# Side-chain replacements in a minibinder against a glutaredoxin domain-containing protein

The target was a glutaredoxin domain-containing protein.

Target sequence: MAAKYQTQVKELVSANPVMVFSKSWCPYCRQAKQTLDNENVEHTDLELDQIDVGDAIQSAIYELTSQRTVPAIFIGGNFVGGNSDLQALKRNGQLKALLQQAFP

Starting binder sequence: GKEFFEEIKEKVKSLLDYFFEQGINVENFEKAFKNEDDFLEFVINVMYEKYGYDEDLVFNYFEENPEDLKELFLKIKKRFKEKKREWKSR

Computed backbone of the complex, before any changes:
Amino acid sequence: MAAKYQTQVKELVSANPVMVFSKSWCPYCRQAKQTLDNENVEHTDLELDQIDVGDAIQSAIYELTSQRTVPAIFIGGNFVGGNSDLQALKRNGQLKALLQQAFP
Amino acid sequence: GKEFFEEIKEKVKSLLDYFFEQGINVENFEKAFKNEDDFLEFVINVMYEKYGYDEDLVFNYFEENPEDLKELFLKIKKRFKEKKREWKSR
């Protein structure tokens, strides 16, 4: 059961240079997406509250990362964290380089 | 304990007020208040992202104190409806 959805998460993360697991009501998801938009990069968003398997995918994300909430952000296949982690990468100047590496 | 719950309550109320003042995600908040599970995630999200609280700490508190979650849910839902009416009148 859990292995199936962990595999789905890994496949989504590897297939999408910037992968955002999200929920439609989440203000920090909106802020994260706006930050990525301002960097002029494409990002793939999966709205977990709008799909039947959303809870299972979110449980798999927790198993893989120890994070319980959205947004759960992956760049270049690597877990970045939530919105506060994304903002920290922007503030310390690392975000642009990480995004460039994700889009070879 | 009770001090921790009061701290969560104040911080969640304050941030909800801030979101309305700034017009941030106002139309989508009703989705987080449909049930207690979605509301709990909203609370964990707020406490983690804005205030740096460990997600498991907040989650485990409300698992051990379900009546506090119910109390918070009802109070914040009521406040949301009041703020939404004020927001629409602007």
């Amino acid at each position: 059961m859990a292995a199936k959805y962990q595999t789905q998460v890994k496949e989504l993360v590897s297939a999408n240079p910037v992968m955002v697991f999200s929920k439609s009501w989440c203000p920090y998801c909106r802020q994260a997406k706006q930050t990525l938009d301002n960097e002029n990069v494409e990002h793939t968003d999966l709205e977990l509250d709008q799909i039947d398997v959303g809870d299972a995918i979110q449980s798999a994300i927790y198993e893989l990362t120890s994070q319980r909430t959205v947004p759960a952000i992956f760049i270049g296949g690597n877990f970045v964290g939530g919105n506060s982690d994304l903002q920290a990468l922007k503030r310390n100047g690392q975000l642009k380089a990480l995004l460039q590496q994700a889009f070879p | 304990g009770k001090e921790f719950f009061e701290e969560i309550k104040e911080k969640v109320k304050s941030l909800l007020d801030y979101f309305f003042e700034q017009g941030i995600n106002v139309e989508n908040f009703e989705k987080a208040f449909k049930n207690e599970d979605d509301f709990l995630e909203f609370v964990i999200n707020v406490m983690y992202e804005k205030y740096g609280y460990d997600e498991d700490l907040v989650f485990n508190y409300f698992e051990e104190n379900p009546e506090d979650l119910k109390e918070l849910f009802l109070k914040i839902k009521k406040r949301f409806k009041e703020k939404k009416r004020e927001w629409k009148s602007r």

All structures and effects on binding were computed, and none was measured experimentally.

## Glutamine for Glu55, aspartate for Phe59

The model suggested that glutamine in place of binder Glu55, with aspartate in place of Phe59, left affinity lower than that of the starting design, the initial reference. Glu55 had hydrogen-bonded to target Arg68 and Thr69, while Phe59 had rested against that arginine. The mutant could not be placed reliably, and neither replacement could be blamed alone.

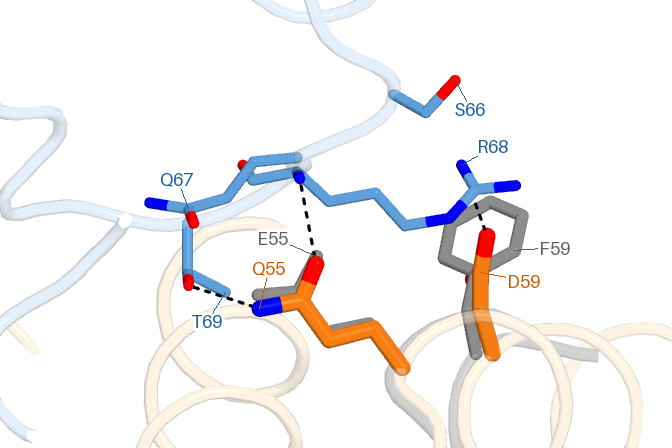
Glutamine and aspartate (orange) in place of binder Glu55 and Phe59 (gray), near target Gln67, Arg68 and Thr69 (blue). The close-ups each come from a single predicted structure, whose polar contacts are dashed; a bond that most other predictions lack is treated as absent in the text.

## Histidine for Asn28

Histidine in place of Asn28 had a roughly neutral influence on predicted binding. Asparagine had touched target Trp25 and hydrogen-bonded to the Ser24 backbone. Histidine bonded to target Arg30 instead, while binder Asn25 and Lys31 lost hydrogen bonds. Gains and losses may have cancelled, and the reference stayed unchanged.

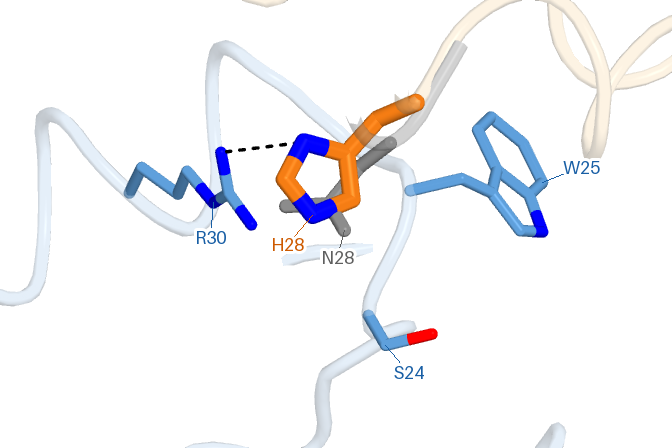
Histidine in place of Asn28, with target Ser24, Trp25 and Arg30.

## Leucine for Asp56

Our model estimated that leucine in place of Asp56 greatly diminished binding. Aspartate had formed a salt bridge with target Arg68, which an uncharged leucine cannot do. That loss was a plausible cause, although no dependable complex emerged to confirm it.

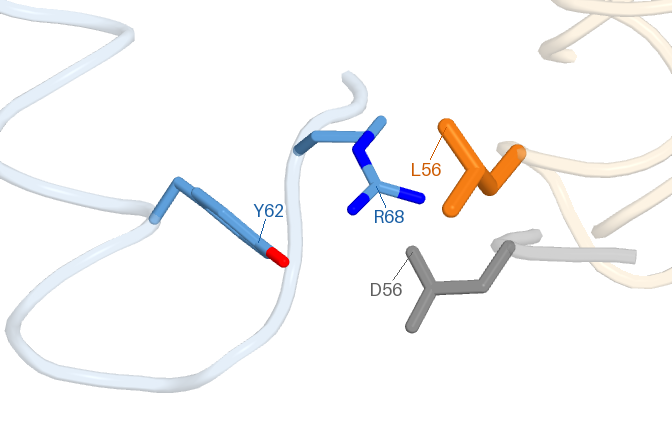
Leucine in place of Asp56, with target Tyr62 and Arg68.

## Valine for Glu49

With valine in place of Glu49, predicted binding was worse. Glutamate had hydrogen-bonded to the backbone of target Asn83 and Ser84 and to the serine side chain. The mutant's position was uncertain, but valine's short, nonpolar side chain could supply none of those bonds.

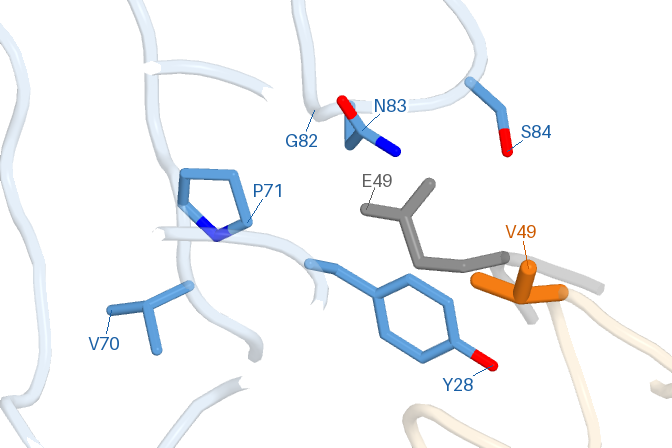
Valine in place of Glu49, with target Tyr28, Asn83 and Ser84.

## Tryptophan for Glu41, tyrosine for Asn45

Relative to the reference, tryptophan in place of Glu41 and tyrosine in place of Asn45 were predicted to strongly disfavor complex formation. Glu41 had formed a salt bridge with target Lys23, and Asn45 a hydrogen bond with the backbone of target Val70. Bulky rings may have fitted these polar sites poorly, though no reliable structure was obtained.

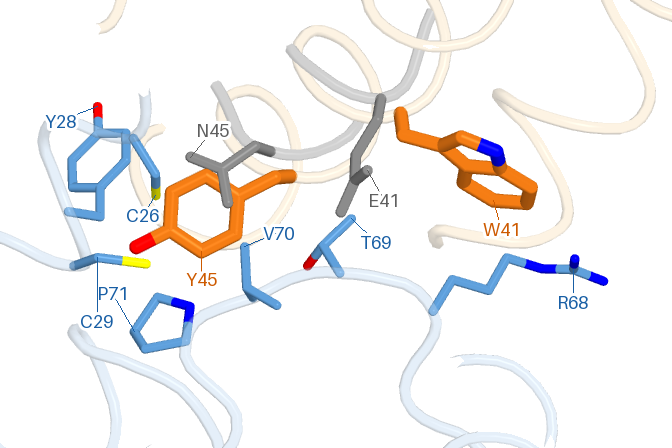
Tryptophan and tyrosine in place of Glu41 and Asn45, overlaid on the reference pose near target Tyr28, Thr69 and Val70.

## Asparagine for Glu41, valine for Glu49

Asparagine in place of Glu41, together with valine in place of Glu49, reduced predicted affinity. The pair removed the carboxylates facing target Lys23 and Ser84, and the binding geometry was unresolved. Because valine alone had already been unfavorable, asparagine's contribution remained unknown.

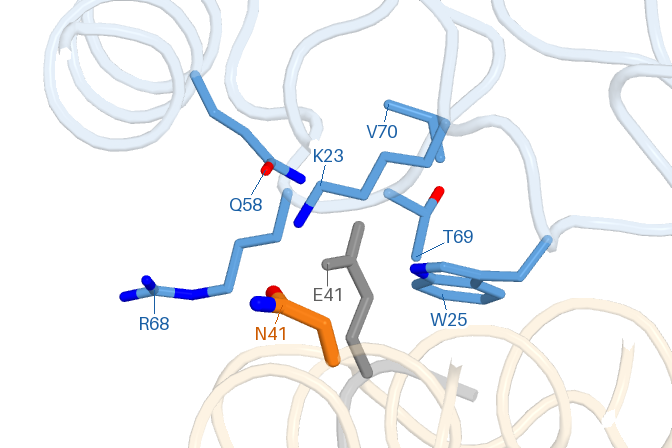
Asparagine in place of Glu41, with target Lys23, Trp25 and Gln58.

## Isoleucine for Glu41, arginine for Phe59

The model suggested that isoleucine in place of Glu41 and arginine in place of Phe59 left affinity far lower than before. Isoleucine could not retain the salt bridge to target Lys23, and the new arginine may have repelled target Arg68. Without a trustworthy complex, both explanations remained inferences.

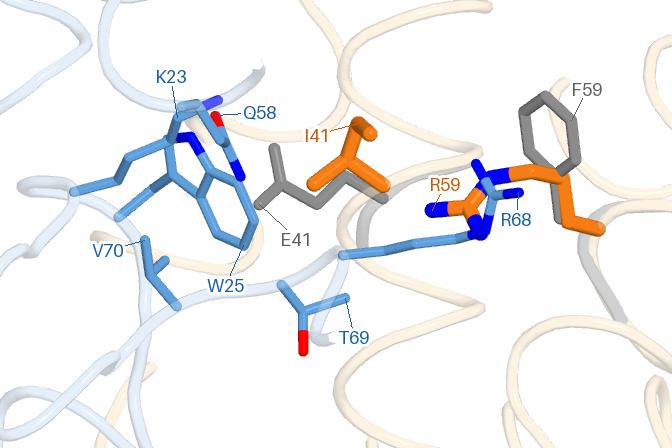
Isoleucine and arginine in place of Glu41 and Phe59, overlaid on the reference pose near target Lys23, Trp25 and Arg68.

## Leucine for Phe29, glutamine for Asn45

Leucine in place of Phe29 and glutamine in place of Asn45 together favored predicted binding. Leucine, in helix 2, preserved the contact with target Pro27. Glutamine, in helix 3, kept asparagine's contacts with target Tyr28, Thr69 and the Val70 backbone, and also reached Trp25. Its extra length may have helped, but neither replacement was tested alone. Both entered the reference.

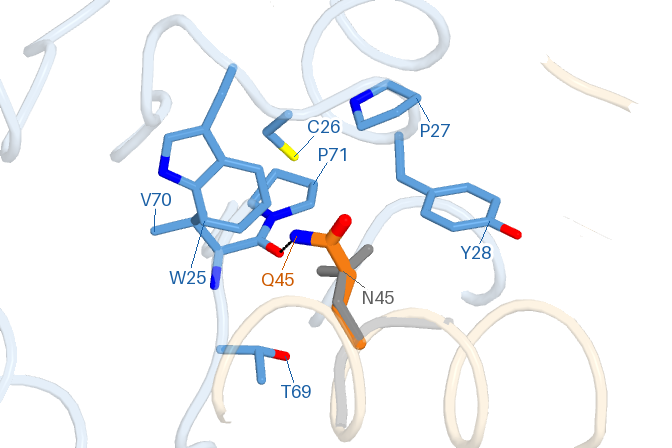
Glutamine in place of Asn45, with target Trp25, Tyr28, Thr69 and Val70.

## Methionine for Lys31, serine for Glu55

Our model estimated that methionine in place of Lys31 and serine in place of Glu55 sharply diminished binding. Methionine still touched target Trp25 but lost lysine's hydrogen bond to Ser24. Serine only grazed target Arg68, apparently too short to reproduce glutamate's hydrogen bonds to that loop. Either loss could have mattered.

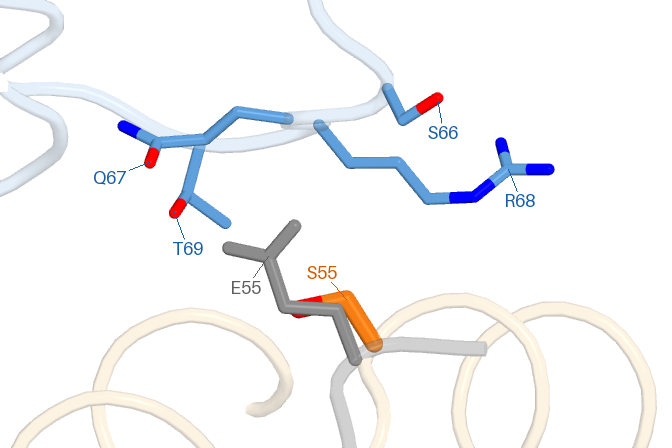
Serine in place of Glu55, with target Gln67, Arg68 and Thr69.

## Glutamate for Ala32

With glutamate in place of Ala32, computed binding was worse. Both residues touched target Trp25, but binder Asn25 lost its hydrogen bond to that tryptophan's backbone, and binder Phe19 lost contact with target Tyr28. The larger side chain may have disturbed the surrounding fit.

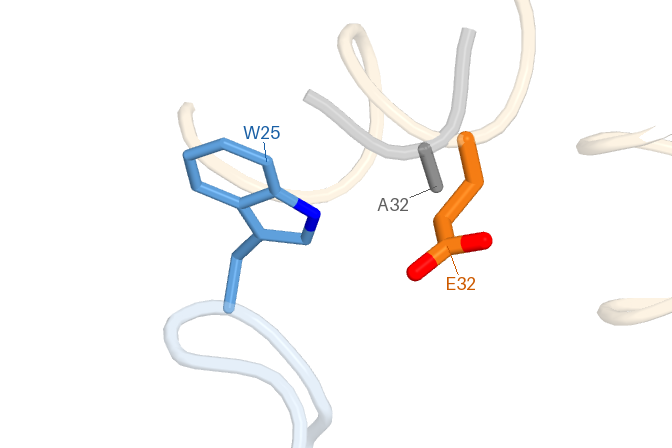
Glutamate in place of Ala32, with target Trp25.

## Glutamine for Glu49

Relative to the reference, glutamine in place of Glu49 seemed in the model to disfavor complex formation. It still touched target Tyr28 and bonded to the Ser84 backbone, but lost the bonds to Asn83 and the serine side chain. Target Asn83 and Ser84 begin a helix, where exposed backbone NH groups probably suited a carboxylate better than a neutral amide.

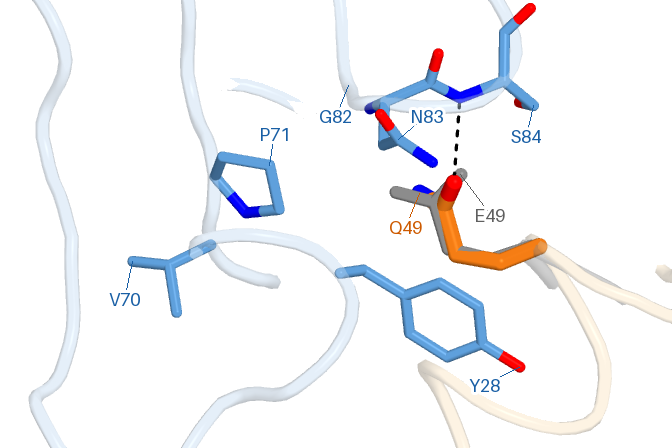
Glutamine in place of Glu49, with target Tyr28, Asn83 and Ser84.

## Aspartate for Glu41

Aspartate in place of Glu41 reduced predicted affinity. The salt bridge to target Lys23 and contact with Trp25 survived, but the hydrogen bonds to target Gln58 and the Val70 backbone disappeared, as did contact with Thr69. Charge alone therefore appeared insufficient without glutamate's reach.

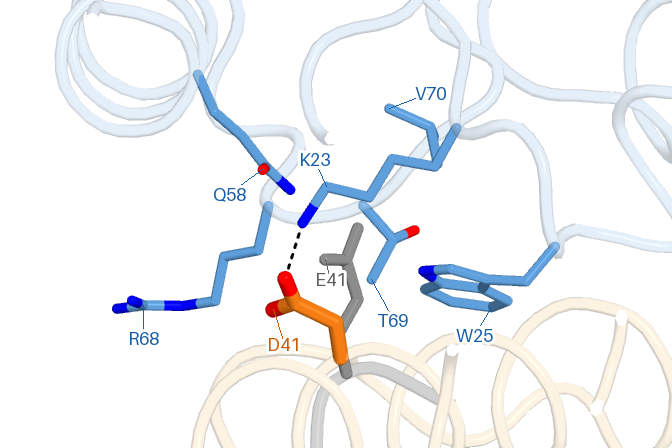
Aspartate in place of Glu41, with target Lys23, Trp25, Gln58 and Val70.

## Asparagine for Asp38

The model suggested that asparagine in place of Asp38 left affinity far higher than before. Aspartate, in helix 3, had only brushed target Lys23 and Trp25, whereas asparagine settled against the tryptophan. Binder Asp56 also gained a hydrogen bond to target Tyr62, although some packing elsewhere was lost. A neutral amide may have been easier to bury beside the ring. This mutant became the reference.

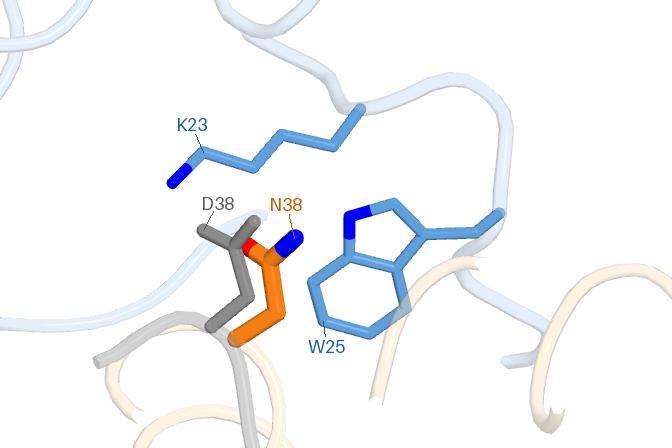
Asparagine in place of Asp38, with target Lys23 and Trp25.

## Tyrosine for Phe19, isoleucine for Ala32

Tyrosine in place of Phe19 and isoleucine in place of Ala32 disfavored predicted binding. They retained their respective contacts with target Pro27 and Trp25, but binder Asn38 no longer lay against the tryptophan. Other contacts were gained, so the structure offered no clear explanation.

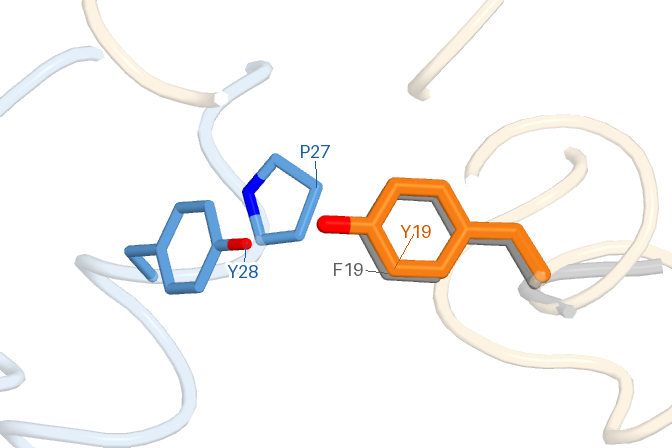
Tyrosine in place of Phe19, with target Pro27 and Tyr28.

## Histidine for Glu49

Our model estimated that histidine in place of Glu49 greatly diminished binding. Histidine kept a hydrogen bond to the side chain of target Ser84 but lost those to the Asn83 and Ser84 backbone. Its largely neutral ring was presumably a poor cap for that helix.

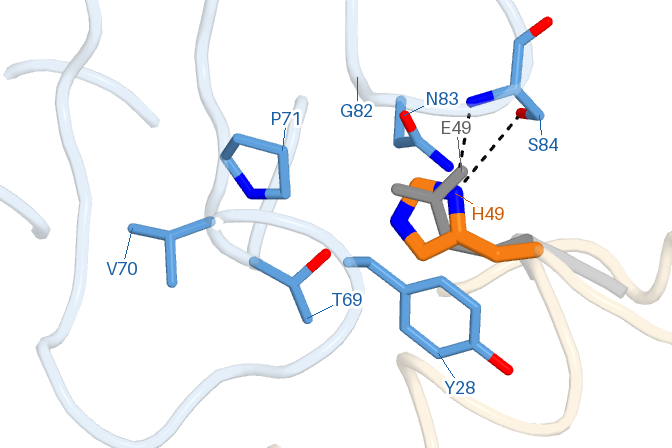
Histidine in place of Glu49, with target Tyr28, Gly82, Asn83 and Ser84.

## Glutamine for Leu15

With glutamine in place of Leu15, predicted binding was much better. Both side chains, in helix 1, scarcely reached target Tyr28, so direct contact did not explain the gain. The effect may have been indirect: binder Phe19 regained target Tyr28, binder Ile24 met target Gln31, and binder Asn25 bonded to the backbone of target Ser24, although other contacts disappeared. Gln15 joined the reference.

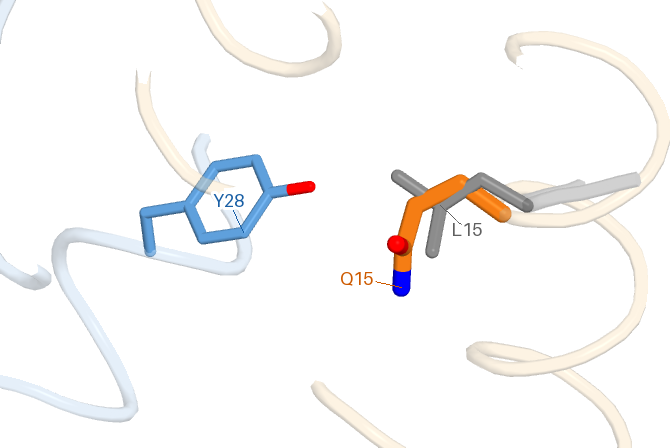
Glutamine in place of Leu15, with target Tyr28.

## Glutamine for Glu49, alongside Gln15 and Asn38

Relative to this reference, glutamine in place of Glu49 was again predicted to disfavor complex formation. It lost the bond to the side chain of target Ser84 but gained hydrogen bonds to target Thr69 and the Val70 and Pro71 backbone. These contacts did not explain the decline, which may have reflected the missing negative charge.

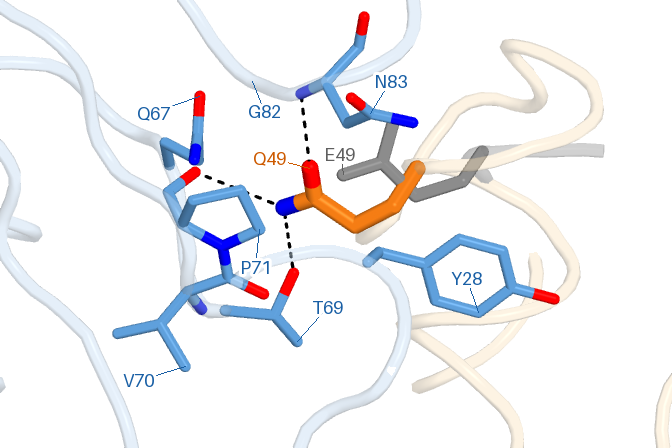
Glutamine in place of Glu49, with target Thr69, Val70, Pro71 and Asn83.

## Leucine for Glu49

Leucine in place of Glu49 reduced computed affinity. It still lay against target Tyr28 and Gly82 but made no hydrogen bonds to Asn83 or Ser84. Nonpolar packing, even with new contacts elsewhere, apparently could not compensate for the carboxylate.

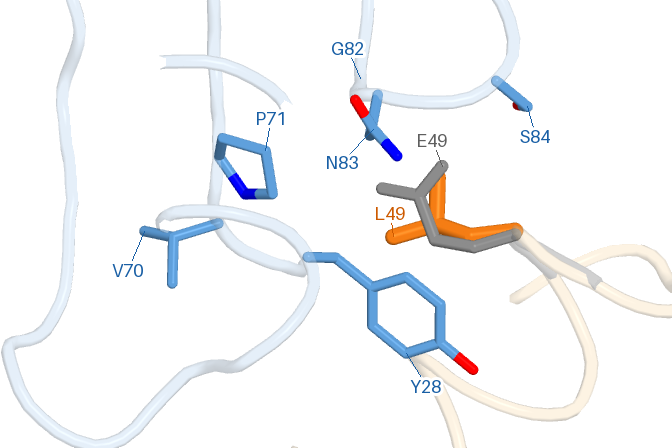
Leucine in place of Glu49, with target Tyr28, Gly82, Asn83 and Ser84.

## Leucine for Gln45

The model suggested that leucine in place of Gln45 left affinity far lower than before. Leucine touched target Cys26, Tyr28 and Thr69 but gave up the Trp25 contact and the hydrogen bond to the Val70 backbone. Asparagine and glutamine had both made that bond, suggesting that this site needed a polar partner.

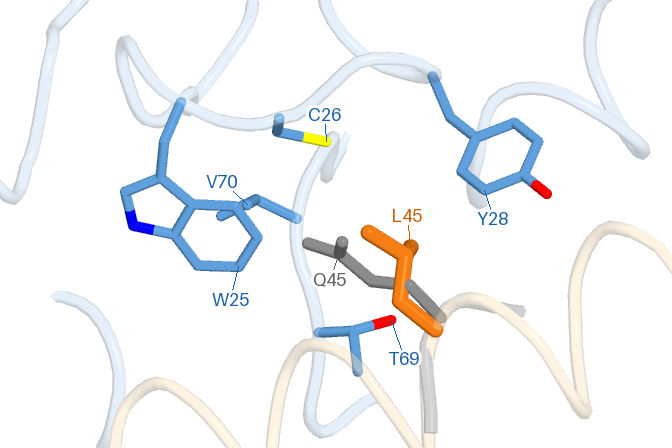
Leucine in place of Gln45, with target Trp25, Cys26, Tyr28, Thr69 and Val70.

## The final design and the target's preferences

The best design carried glutamine in place of Leu15, leucine in place of Phe29, asparagine in place of Asp38 and glutamine in place of Asn45. Its predicted binding was far better than that of the start, and its interface was modelled with confidence.

Final binder sequence: GKEFFEEIKEKVKSQLDYFFEQGINVENLEKAFKNEDNFLEFVIQVMYEKYGYDEDLVFNYFEENPEDLKELFLKIKKRFKEKKREWKSR

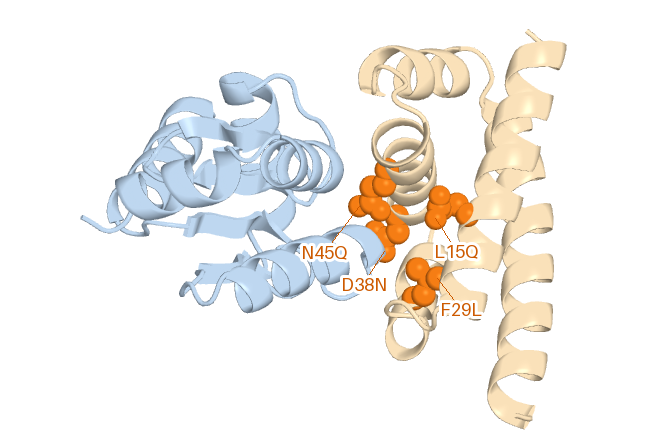
The final complex, with the target pale blue, the binder pale orange and the side chains that differ from the start as orange spheres.

The predictions favored long polar side chains on binder helix 3. Glu41 paired with target Lys23 while reaching Gln58, Gln45 bonded to the backbone of target Val70, and Glu49 capped the target helix at Asn83 and Ser84. On helix 4, they favored Asp56 opposite target Arg68, with Glu55 and Phe59 along the same target loop, although those two were changed only in combinations.

Around target Trp25, Pro27 and Tyr28, the preferred binder had a small Ala32, a neutral Asn38, hydrophobic Phe19 and Leu29, and a peripheral Gln15. The predictions argued against shortening Glu41, enlarging Ala32, removing the charge of Glu49 or Asp56, and trading hydrogen bonds to the target backbone for nonpolar contact.